# Designing an antibody Fv against terminal repeat-encoded protein

The starting design is an antibody Fv that sits across helices, strands and a loop of terminal repeat-encoded protein.

Target: MIKERITNILKRMTFEYFKVTEIDNNLPDMVEAEITNMITKQKHYIYFPYDMLERWYSYQNLKYNLVKEYILNNISEDYYSLKEDVWSNK

Starting design: VH: QVQLVQSGAEVKKPGASVKVSCKASGYIFTFHVFVWVRQAPGQGLEWMGDLYLLYDEIFYSENFKGRVTMTRDTSTSTVYMELSSLRSEDTAVYYCARDLEYLGAISHWGQGTLVTVSS VL: DIQMTQSPSSLSASVGDRVTITCQASQDIYSRLSWYQQKPGKAPKLLIYYAKRLKDGVPSRFSGSGSGQDYTLTISSLQPEDFATYYCLQGRGTPRTFGQGTKLEIK

Predicted structure:
Amino acid sequence: MIKERITNILKRMTFEYFKVTEIDNNLPDMVEAEITNMITKQKHYIYFPYDMLERWYSYQNLKYNLVKEYILNNISEDYYSLKEDVWSNK
Amino acid sequence: QVQLVQSGAEVKKPGASVKVSCKASGYIFTFHVFVWVRQAPGQGLEWMGDLYLLYDEIFYSENFKGRVTMTRDTSTSTVYMELSSLRSEDTAVYYCARDLEYLGAISHWGQGTLVTVSS
Amino acid sequence: DIQMTQSPSSLSASVGDRVTITCQASQDIYSRLSWYQQKPGKAPKLLIYYAKRLKDGVPSRFSGSGSGQDYTLTISSLQPEDFATYYCLQGRGTPRTFGQGTKLEIK
Repeated sequence: MIKERITNILKRMTFEYFKVTEIDNNLPDMVEAEITNMITKQKHYIYFPYDMLERWYSYQNLKYNLVKEYILNNISEDYYSLKEDVWSNK
Repeated sequence: QVQLVQSGAEVKKPGASVKVSCKASGYIFTFHVFVWVRQAPGQGLEWMGDLYLLYDEIFYSENFKGRVTMTRDTSTSTVYMELSSLRSEDTAVYYCARDLEYLGAISHWGQGTLVTVSS
Repeated sequence: DIQMTQSPSSLSASVGDRVTITCQASQDIYSRLSWYQQKPGKAPKLLIYYAKRLKDGVPSRFSGSGSGQDYTLTISSLQPEDFATYYCLQGRGTPRTFGQGTKLEIK
């Protein structure tokens, strides 16, 4: 079931400086993930509509790395800005 | 800070073609969906087509009947829209844009490219 | 194709007024509706997506509601910068279809 697949992937997902802090899989046609910048505490809400996931699954398997790439795309400004600041301070 | 930067305004004669470029700043992800929308003077917004990078699929509006070609160059982070067989009613501002998380919403818009078709 | 009927086509209002704009789809669009603000000479700006989710940075006086075929944008207390043209967009199906727009003017 696509809902269970995406939920299980999100539960084990990890990032440098960011964390999946909440998962809402009770919305009518999607899963919502809360991604928190653990440095600034800024929150990002990332959406996984079931029709997108079904088409995604039919094209290629629903894999951890593709889900991670999708999330990184949607938080990219915060993610890359934070990494630049960390590099500059070292 | 501009995320989608379009090529400059164009003046064309009827029957010609125009190719509008749209350079996306930063990293292009597999999941980007690019959208083209136009707006004739004093008129509303008209969807022209979608380019899905994940599937390498393109969906064109039937209103343009094969006059529109959308292409990409991922090495330069640039997408293109070409409209052929121009007519005076094709005078419009042409926007490139990006979809928000496959929700069918448009999160970012380019600055627009005015294409004027006059005899 | 999914038709979008937006109303009203124009509206005059004063600063501080509560304003509502509606969009009706010809079939269920499963909340795949977004709202845009456009000022003259500028590109549209996303306000609300998935019917009721506020885009980051958009003032909280903007809200969206509805489901199925009927959707509403509300501005709770109109500000001078809110005078613009507003559009809805359904993104459930291809072709994507915009409403006709609502021009919000100063009374």

Numbering runs sequentially along each chain. Antibody residues are marked VH or VL, and unmarked residues belong to the target. All structures and outcomes here are computed predictions, untested by experiment.

CDR-H1 and CDR-H2 lie against the helices bearing Arg55, Trp56, Tyr59 and Asn73. CDR-H3 reaches between Tyr70 and the strand carrying Tyr47, while VL covers Asp29, Met30 and Tyr47. This design is the first baseline, and each mutant is made from and compared with the best so far.

## The helical face and the neighbouring strands

In CDR-H2, VH Leu54 rests on Tyr59, and VH Tyr55 on Arg55 and Tyr59. Would VH Leu54Val + VH Tyr55Leu bind any differently from the baseline?

Prediction: No, essentially no differently. The valine only grazes Trp56, but the new leucine covers Arg55 and Tyr59, suggesting that an aromatic ring is optional there. The baseline stays.

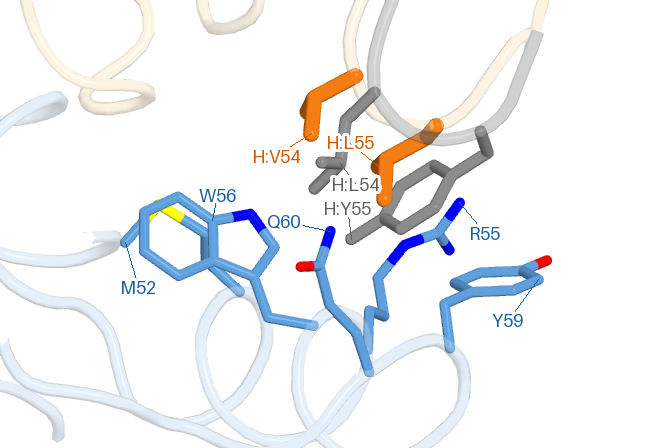
VH Leu54Val + VH Tyr55Leu near Arg55, Trp56 and Tyr59, with old side chains gray, new ones orange and target residues blue. Each close-up shows one of several predicted models, with close polar atoms joined by dashes; the text goes by what most predictions agree on, which may be fewer bonds.

In CDR-H3, VH Glu101 packs against Ile46, Tyr70 and Asn74 and hydrogen-bonds to Tyr70 and the Tyr47 backbone. VH Gly104 has no stable contact. Does VH Glu101Val + VH Gly104Ile raise, lower or preserve binding?

Prediction: It raises it, and becomes the baseline. The valine merely brushes Tyr47 and Asn74, and the isoleucine finds no lasting partner. Removing a partly buried charge may help, though neither mutation is isolated.

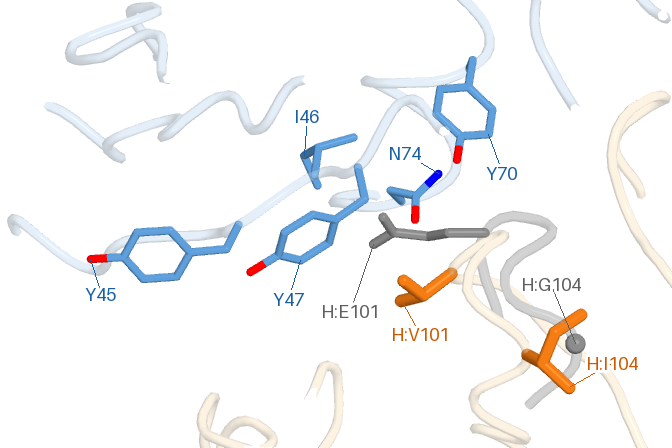
VH Glu101Val + VH Gly104Ile near Ile46, Tyr47, Tyr70 and Asn74.

VH Phe59 makes no consistent contact, while the framework residue VL Tyr49 leans on Tyr47. Can VH Phe59Arg + VL Tyr49Met out-bind the baseline?

Prediction: No, it ties and is set aside. The arginine stays clear of the target, and methionine, flexible and nonpolar, appears able to replace the ring against Tyr47.

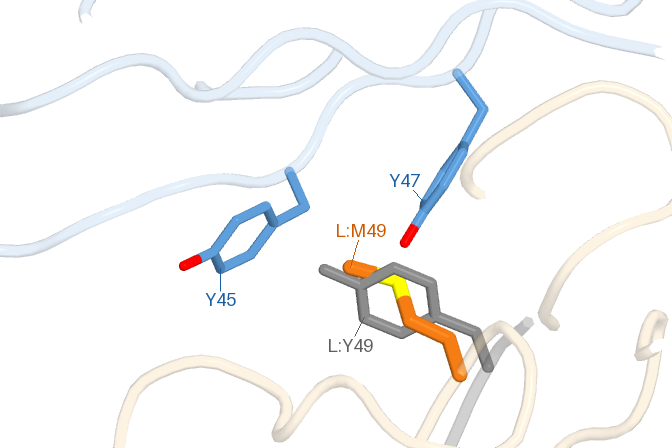
VL Tyr49Met beside Tyr45 and Tyr47.

VH Leu103 has no regular partner here, and VL Asp56 in CDR-L2 touches and hydrogen-bonds to Gln42. Would VH Leu103Ile + VL Asp56Ser help or hurt the interaction?

Prediction: Neither, really, so the baseline stands. The isoleucine is also unengaged, and serine keeps the Gln42 bond, which apparently needs no negative charge.

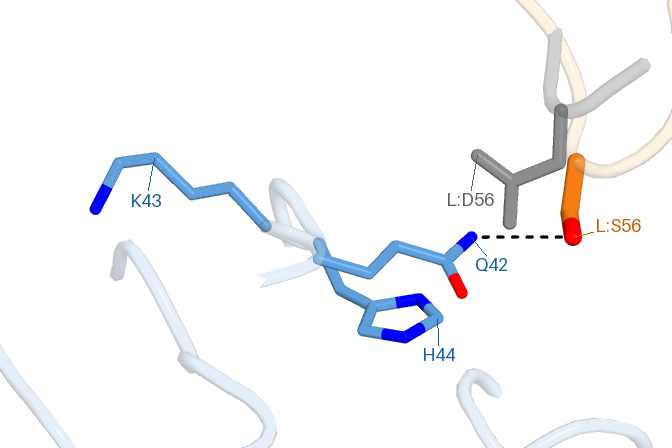
VL Asp56Ser near Gln42, Lys43 and His44.

VH Tyr102 lies against Pro49 and Met52. VL Arg53 forms a salt bridge with Glu32, packs against Tyr45 and hydrogen-bonds to Tyr47. Would VH Tyr102Ile + VL Arg53Glu change binding?

Prediction: Yes, it binds far more weakly and is dropped. No reliable binding arrangement emerges. Placing an acid opposite Glu32 is a plausible cause, as is losing the tyrosine's broad surface.

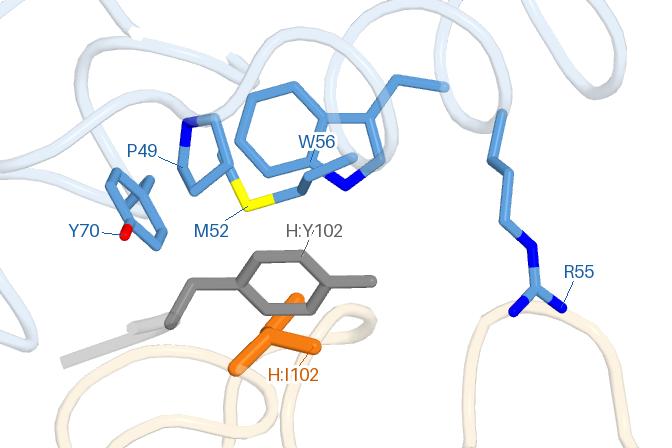
VH Tyr102Ile near Pro49, Met52 and Tyr70.

## Around Asn73, Asn74 and Tyr47

VH His32 in CDR-H1 touches and hydrogen-bonds to Asn73, while VH Val101 skims Tyr47 and Asn74. Consider VH His32Asp + VH Val101Asn: does it raise, lower or preserve binding?

Prediction: It raises it, and both mutations carry forward. The aspartate keeps the Asn73 bond. The asparagine hydrogen-bonds to the backbone of Tyr45 and Tyr47, to Tyr70 and, through its own backbone, to Asn74. A neutral amide both donates and accepts hydrogen bonds, which probably suits this strand edge, although the gain belongs to the pair.

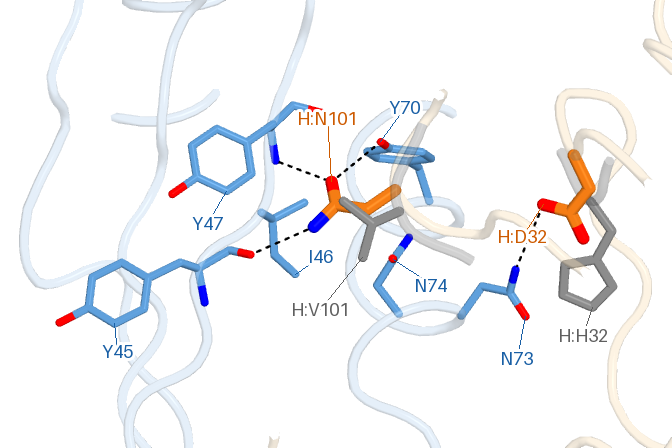
VH His32Asp + VH Val101Asn near Tyr45, Tyr47, Tyr70, Asn73 and Asn74.

VH Phe31 nestles against Trp56, Tyr59 and Leu66, and VL Asp56 still engages Gln42. Can VH Phe31Ile + VL Asp56Lys outdo the baseline?

Prediction: No, it draws level and is not kept. The isoleucine meets Tyr70 instead, while VH Leu54 reaches Trp56, perhaps compensating. Lysine retains the Gln42 bond despite the reversed charge.

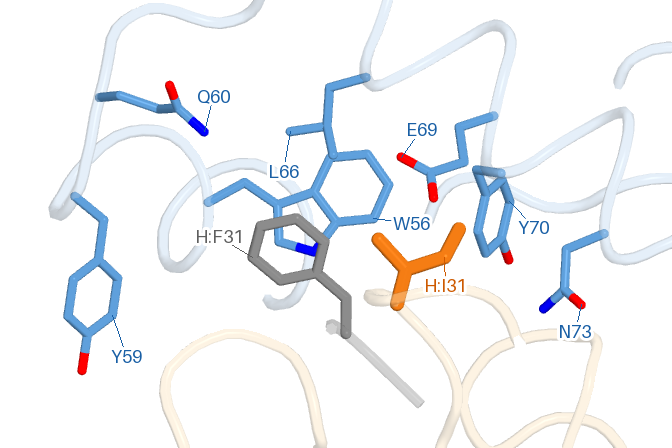
VH Phe31Ile among Trp56, Tyr59, Leu66 and Tyr70.

VH Leu100 bonds to Asn74 through its backbone, and VL Tyr50 covers Leu27, Met30 and Tyr47. Would VH Leu100Val + VL Tyr50Arg help or hurt?

Prediction: Neither, and the baseline holds. Valine keeps the backbone bond and adds packing against Asn74. Arginine loses Leu27 but still covers Met30 and Tyr47, probably using its long aliphatic stem.

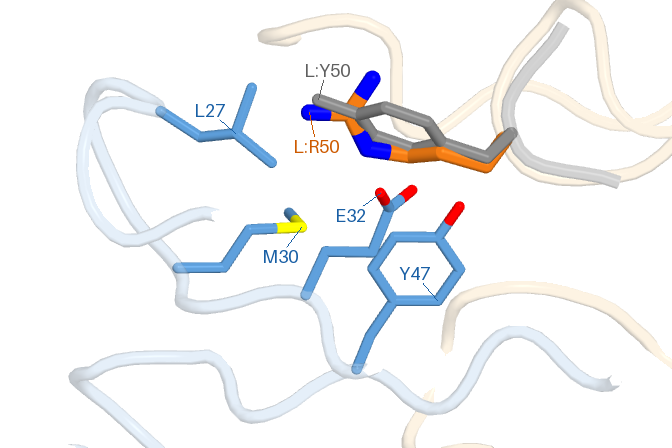
VL Tyr50Arg near Leu27, Met30 and Tyr47.

## The Pro28 loop and the CDR-H1 edge

VH Thr30 grazes Tyr59, and VH Leu53 has no stable contact. In CDR-L1, VL Tyr30 brushes Pro28, while VL Arg32 salt-bridges Asp29 and touches Met30. Would VH Thr30Ile + VH Leu53Gly + VL Tyr30Trp + VL Arg32Trp bind any differently?

Prediction: Yes, more strongly, making it the new baseline. VL Trp30 spreads over Pro28 and Asp29, while VL Trp32 hydrogen-bonds to Asp29 and packs against Met30 and Pro49. Broad indole rings may suit this patch better than a salt bridge does. Neither new VH residue holds a contact, but indirect effects remain possible.

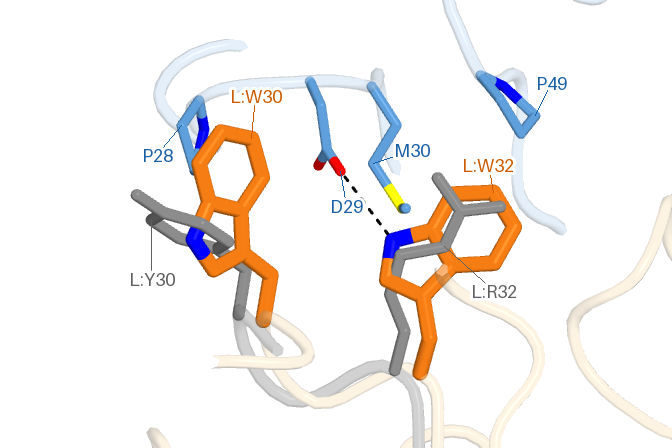
VL Tyr30Trp + VL Arg32Trp near Pro28, Asp29, Met30 and Pro49.

VH Ile28 lightly touches Asn73, and VL Thr94 in CDR-L3 has no settled contact. Does VH Ile28Lys + VL Thr94Ser raise, lower or preserve binding?

Prediction: It lowers it, so the baseline stays. The lysine gains a salt bridge to Glu69, and the serine remains unengaged. VH Phe31 loses Tyr59 and VH Leu54 loses Arg55, so disturbed packing may outweigh the new ion pair.

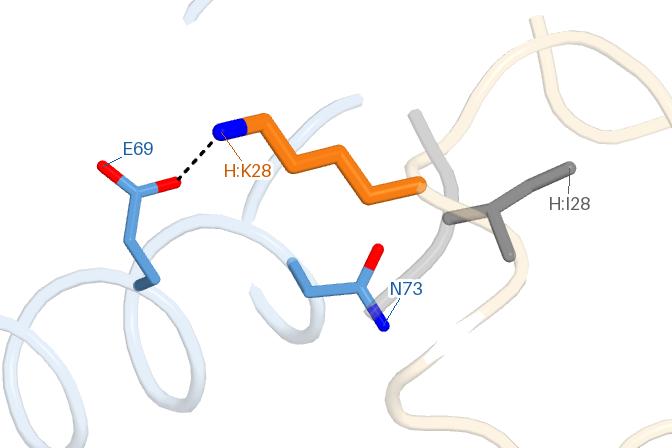
VH Ile28Lys near Glu69 and Asn73.

VH Ile28 skims Asn73, VH Leu54 rests on Arg55 and Tyr59, and the CDR-L1 tryptophans cover the Pro28 loop. Can VH Ile28Thr + VH Leu54Phe + VL Trp30Tyr + VL Trp32Arg beat the baseline?

Prediction: No, it falls short and is discarded. Threonine still skims Asn73, phenylalanine only grazes Tyr59, and tyrosine keeps Pro28 but not Asp29. The arginine salt-bridges Asp29 and Asp51, yet this does not rescue the mutant. Reduced packing on either chain could be responsible.

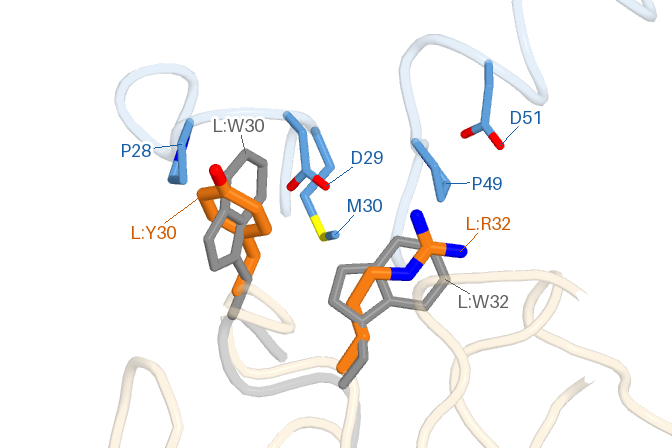
VL Trp30Tyr + VL Trp32Arg near Pro28, Asp29, Pro49 and Asp51.

## CDR-H3 and the flanking aromatic contacts

VH Asn101 links Tyr45 and Tyr47 to Tyr70 and Asn74, while VH Ile28 sits loosely by Asn73. Would VH Ile28His + VH Asn101Tyr help or hurt?

Prediction: It hurts greatly and is not adopted. Histidine makes the same light contact. Tyrosine packs against Ile46, Tyr47 and Asn74 but, of the hydrogen bonds, keeps only that to Tyr45. VH Phe29 also loses Trp56 and Leu66, suggesting that the ring is too bulky for the site.

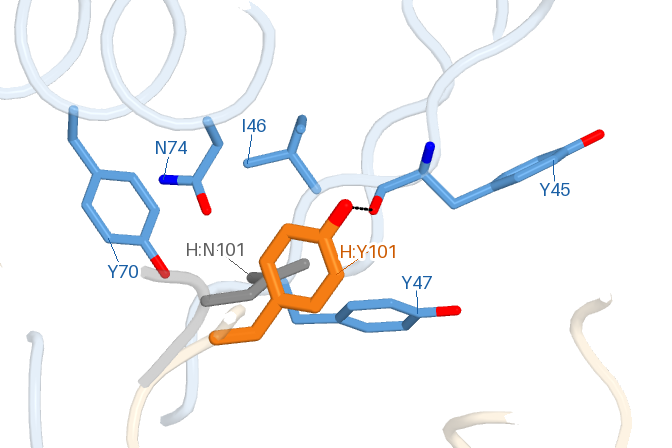
VH Asn101Tyr near Tyr45, Tyr47, Tyr70 and Asn74.

VH Tyr27 lies along Glu69, Leu72, Asn73 and Tyr80. VH Phe31 and VH Leu54 flank Tyr59, and VL Tyr50 covers Leu27, Met30 and Tyr47. Would VH Tyr27Glu + VH Phe31Tyr + VH Leu54Asn + VL Tyr50Arg alter binding?

Prediction: Yes, it binds far more weakly, with no dependable pose, and is dropped. VL Tyr50Arg was tolerated earlier, so suspicion falls on the VH mutations, which make nonpolar contacts more polar and bring an acid near Glu69.

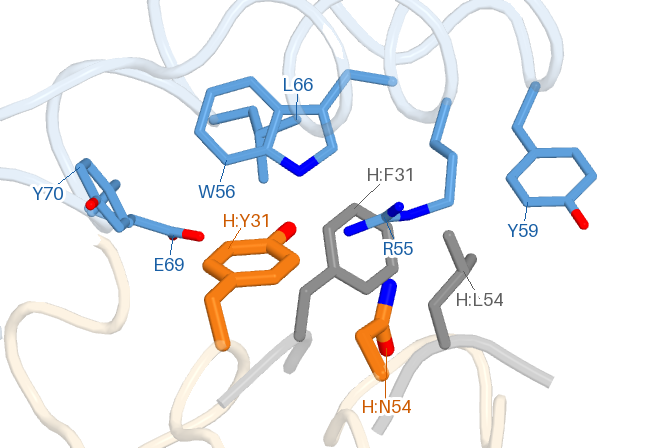
VH Phe31Tyr + VH Leu54Asn near Arg55, Trp56, Tyr59 and Leu66.

VH Phe29 is tucked among Trp56, Leu66, Glu69, Tyr70 and Asn73. VH Ile28 brushes Asn73, VH Tyr52 brushes Arg55, and VL Arg53 engages Glu32, Tyr45 and Tyr47. Does VH Ile28Leu + VH Phe29Ala + VH Tyr52Ile + VL Arg53Thr raise, lower or preserve binding?

Prediction: It lowers it sharply, and the baseline remains. The mutant cannot be placed on the target with confidence. Losing the phenylalanine anchor, the Glu32 salt bridge or both is the likeliest reason.

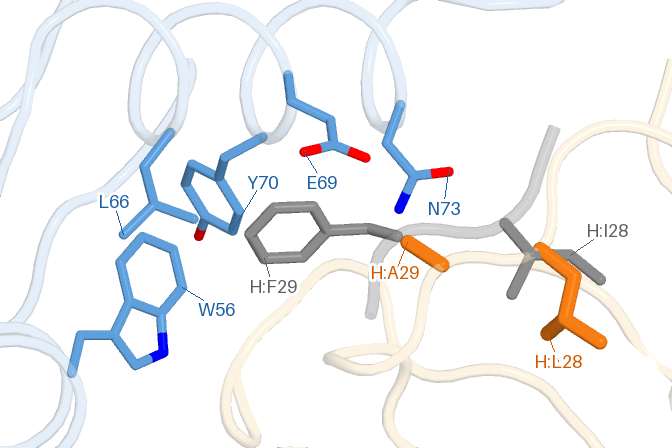
VH Ile28Leu + VH Phe29Ala, overlaid on the baseline's pose, near Trp56, Leu66, Tyr70 and Asn73.

VH Asn101 bonds to the strand edge, VH Ile104 now packs against Met30 and Tyr47, and the CDR-L1 tryptophans cover the Pro28 loop. Can VH Asn101Glu + VH Ile104Gly + VL Trp30Tyr + VL Trp32Arg out-bind the baseline?

Prediction: No, it falls far short and is set aside. Glutamate stays against Tyr70 and Asn74 but loses the strand bonds, and the glycine and tyrosine hold no contact. The arginine's salt bridges to Asp29 and Asp51 seem a poor exchange for the lost packing and hydrogen bonds.

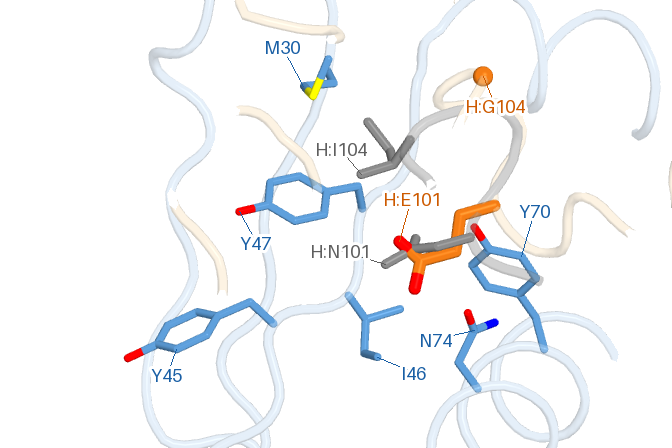
VH Asn101Glu + VH Ile104Gly near Met30, Tyr45, Tyr47 and Tyr70.

VH Asp32 bonds to Asn73, and VH Asn101 to Tyr45, Tyr47, Tyr70 and Asn74. VH Leu103 and VL Lys52 lack stable partners. Would VH Asp32Asn + VH Asn101Gln + VH Leu103Arg + VL Lys52Tyr help or hurt?

Prediction: Neither, really, leaving the baseline unchanged. Asparagine keeps the Asn73 bond, while the arginine and tyrosine only graze Asp51 and Glu32, respectively. Glutamine retains the backbone bonds to Tyr45 and Tyr47, suggesting that the amide matters more than its exact reach.

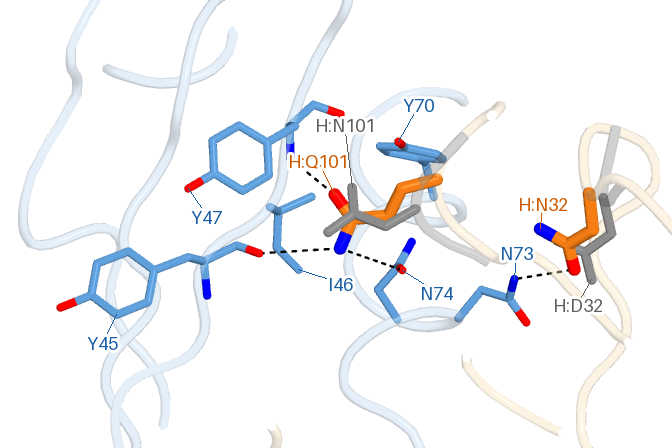
VH Asp32Asn + VH Asn101Gln near Tyr45, Tyr47, Asn73 and Asn74.

## What the target wants from a binder

The best design carries VH Thr30Ile + VH His32Asp + VH Leu53Gly + VH Glu101Asn + VH Gly104Ile + VL Tyr30Trp + VL Arg32Trp. It is predicted to bind far better than the start, with a confidently modelled interface.

Final design: VH: QVQLVQSGAEVKKPGASVKVSCKASGYIFIFDVFVWVRQAPGQGLEWMGDLYGLYDEIFYSENFKGRVTMTRDTSTSTVYMELSSLRSEDTAVYYCARDLNYLIAISHWGQGTLVTVSS VL: DIQMTQSPSSLSASVGDRVTITCQASQDIWSWLSWYQQKPGKAPKLLIYYAKRLKDGVPSRFSGSGSGQDYTLTISSLQPEDFATYYCLQGRGTPRTFGQGTKLEIK

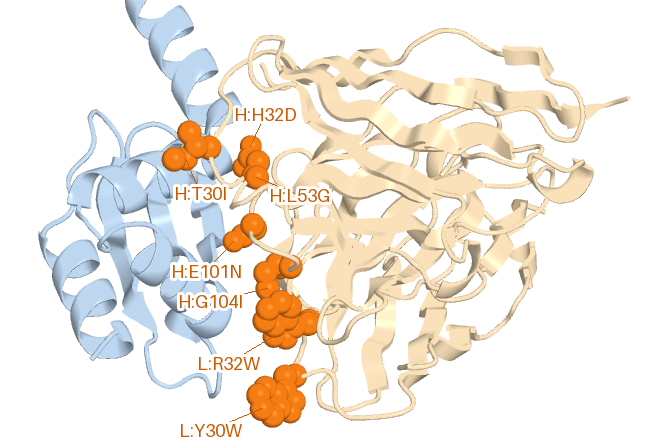
The final complex, with the target pale blue, the binder pale orange and side chains that differ from the start as orange spheres.

At the centre, the predictions favor a neutral amide at VH 101 facing the Tyr45 and Tyr47 backbone, with VH Tyr102 and VH Ile104 packing nearby. On the helices, they favor aromatic VH Tyr27 and VH Phe29, nonpolar side chains at VH 31 and VH 54, and a hydrogen-bonding partner for Asn73 at VH 32. On the VL side, they favor tryptophans at VL 30 and VL 32 over the Pro28 loop, and VL Arg53 opposite Glu32. VH 55, VH 103, VL 49, VL 50 and VL 56 appear more forgiving.

Because mutations come in groups, single assignments remain inferences. The predictions argue against an acid or bulky ring at VH 101, against stripping the CDR-H1 aromatics or replacing VL Arg53, and against giving up close packing for an extra salt bridge.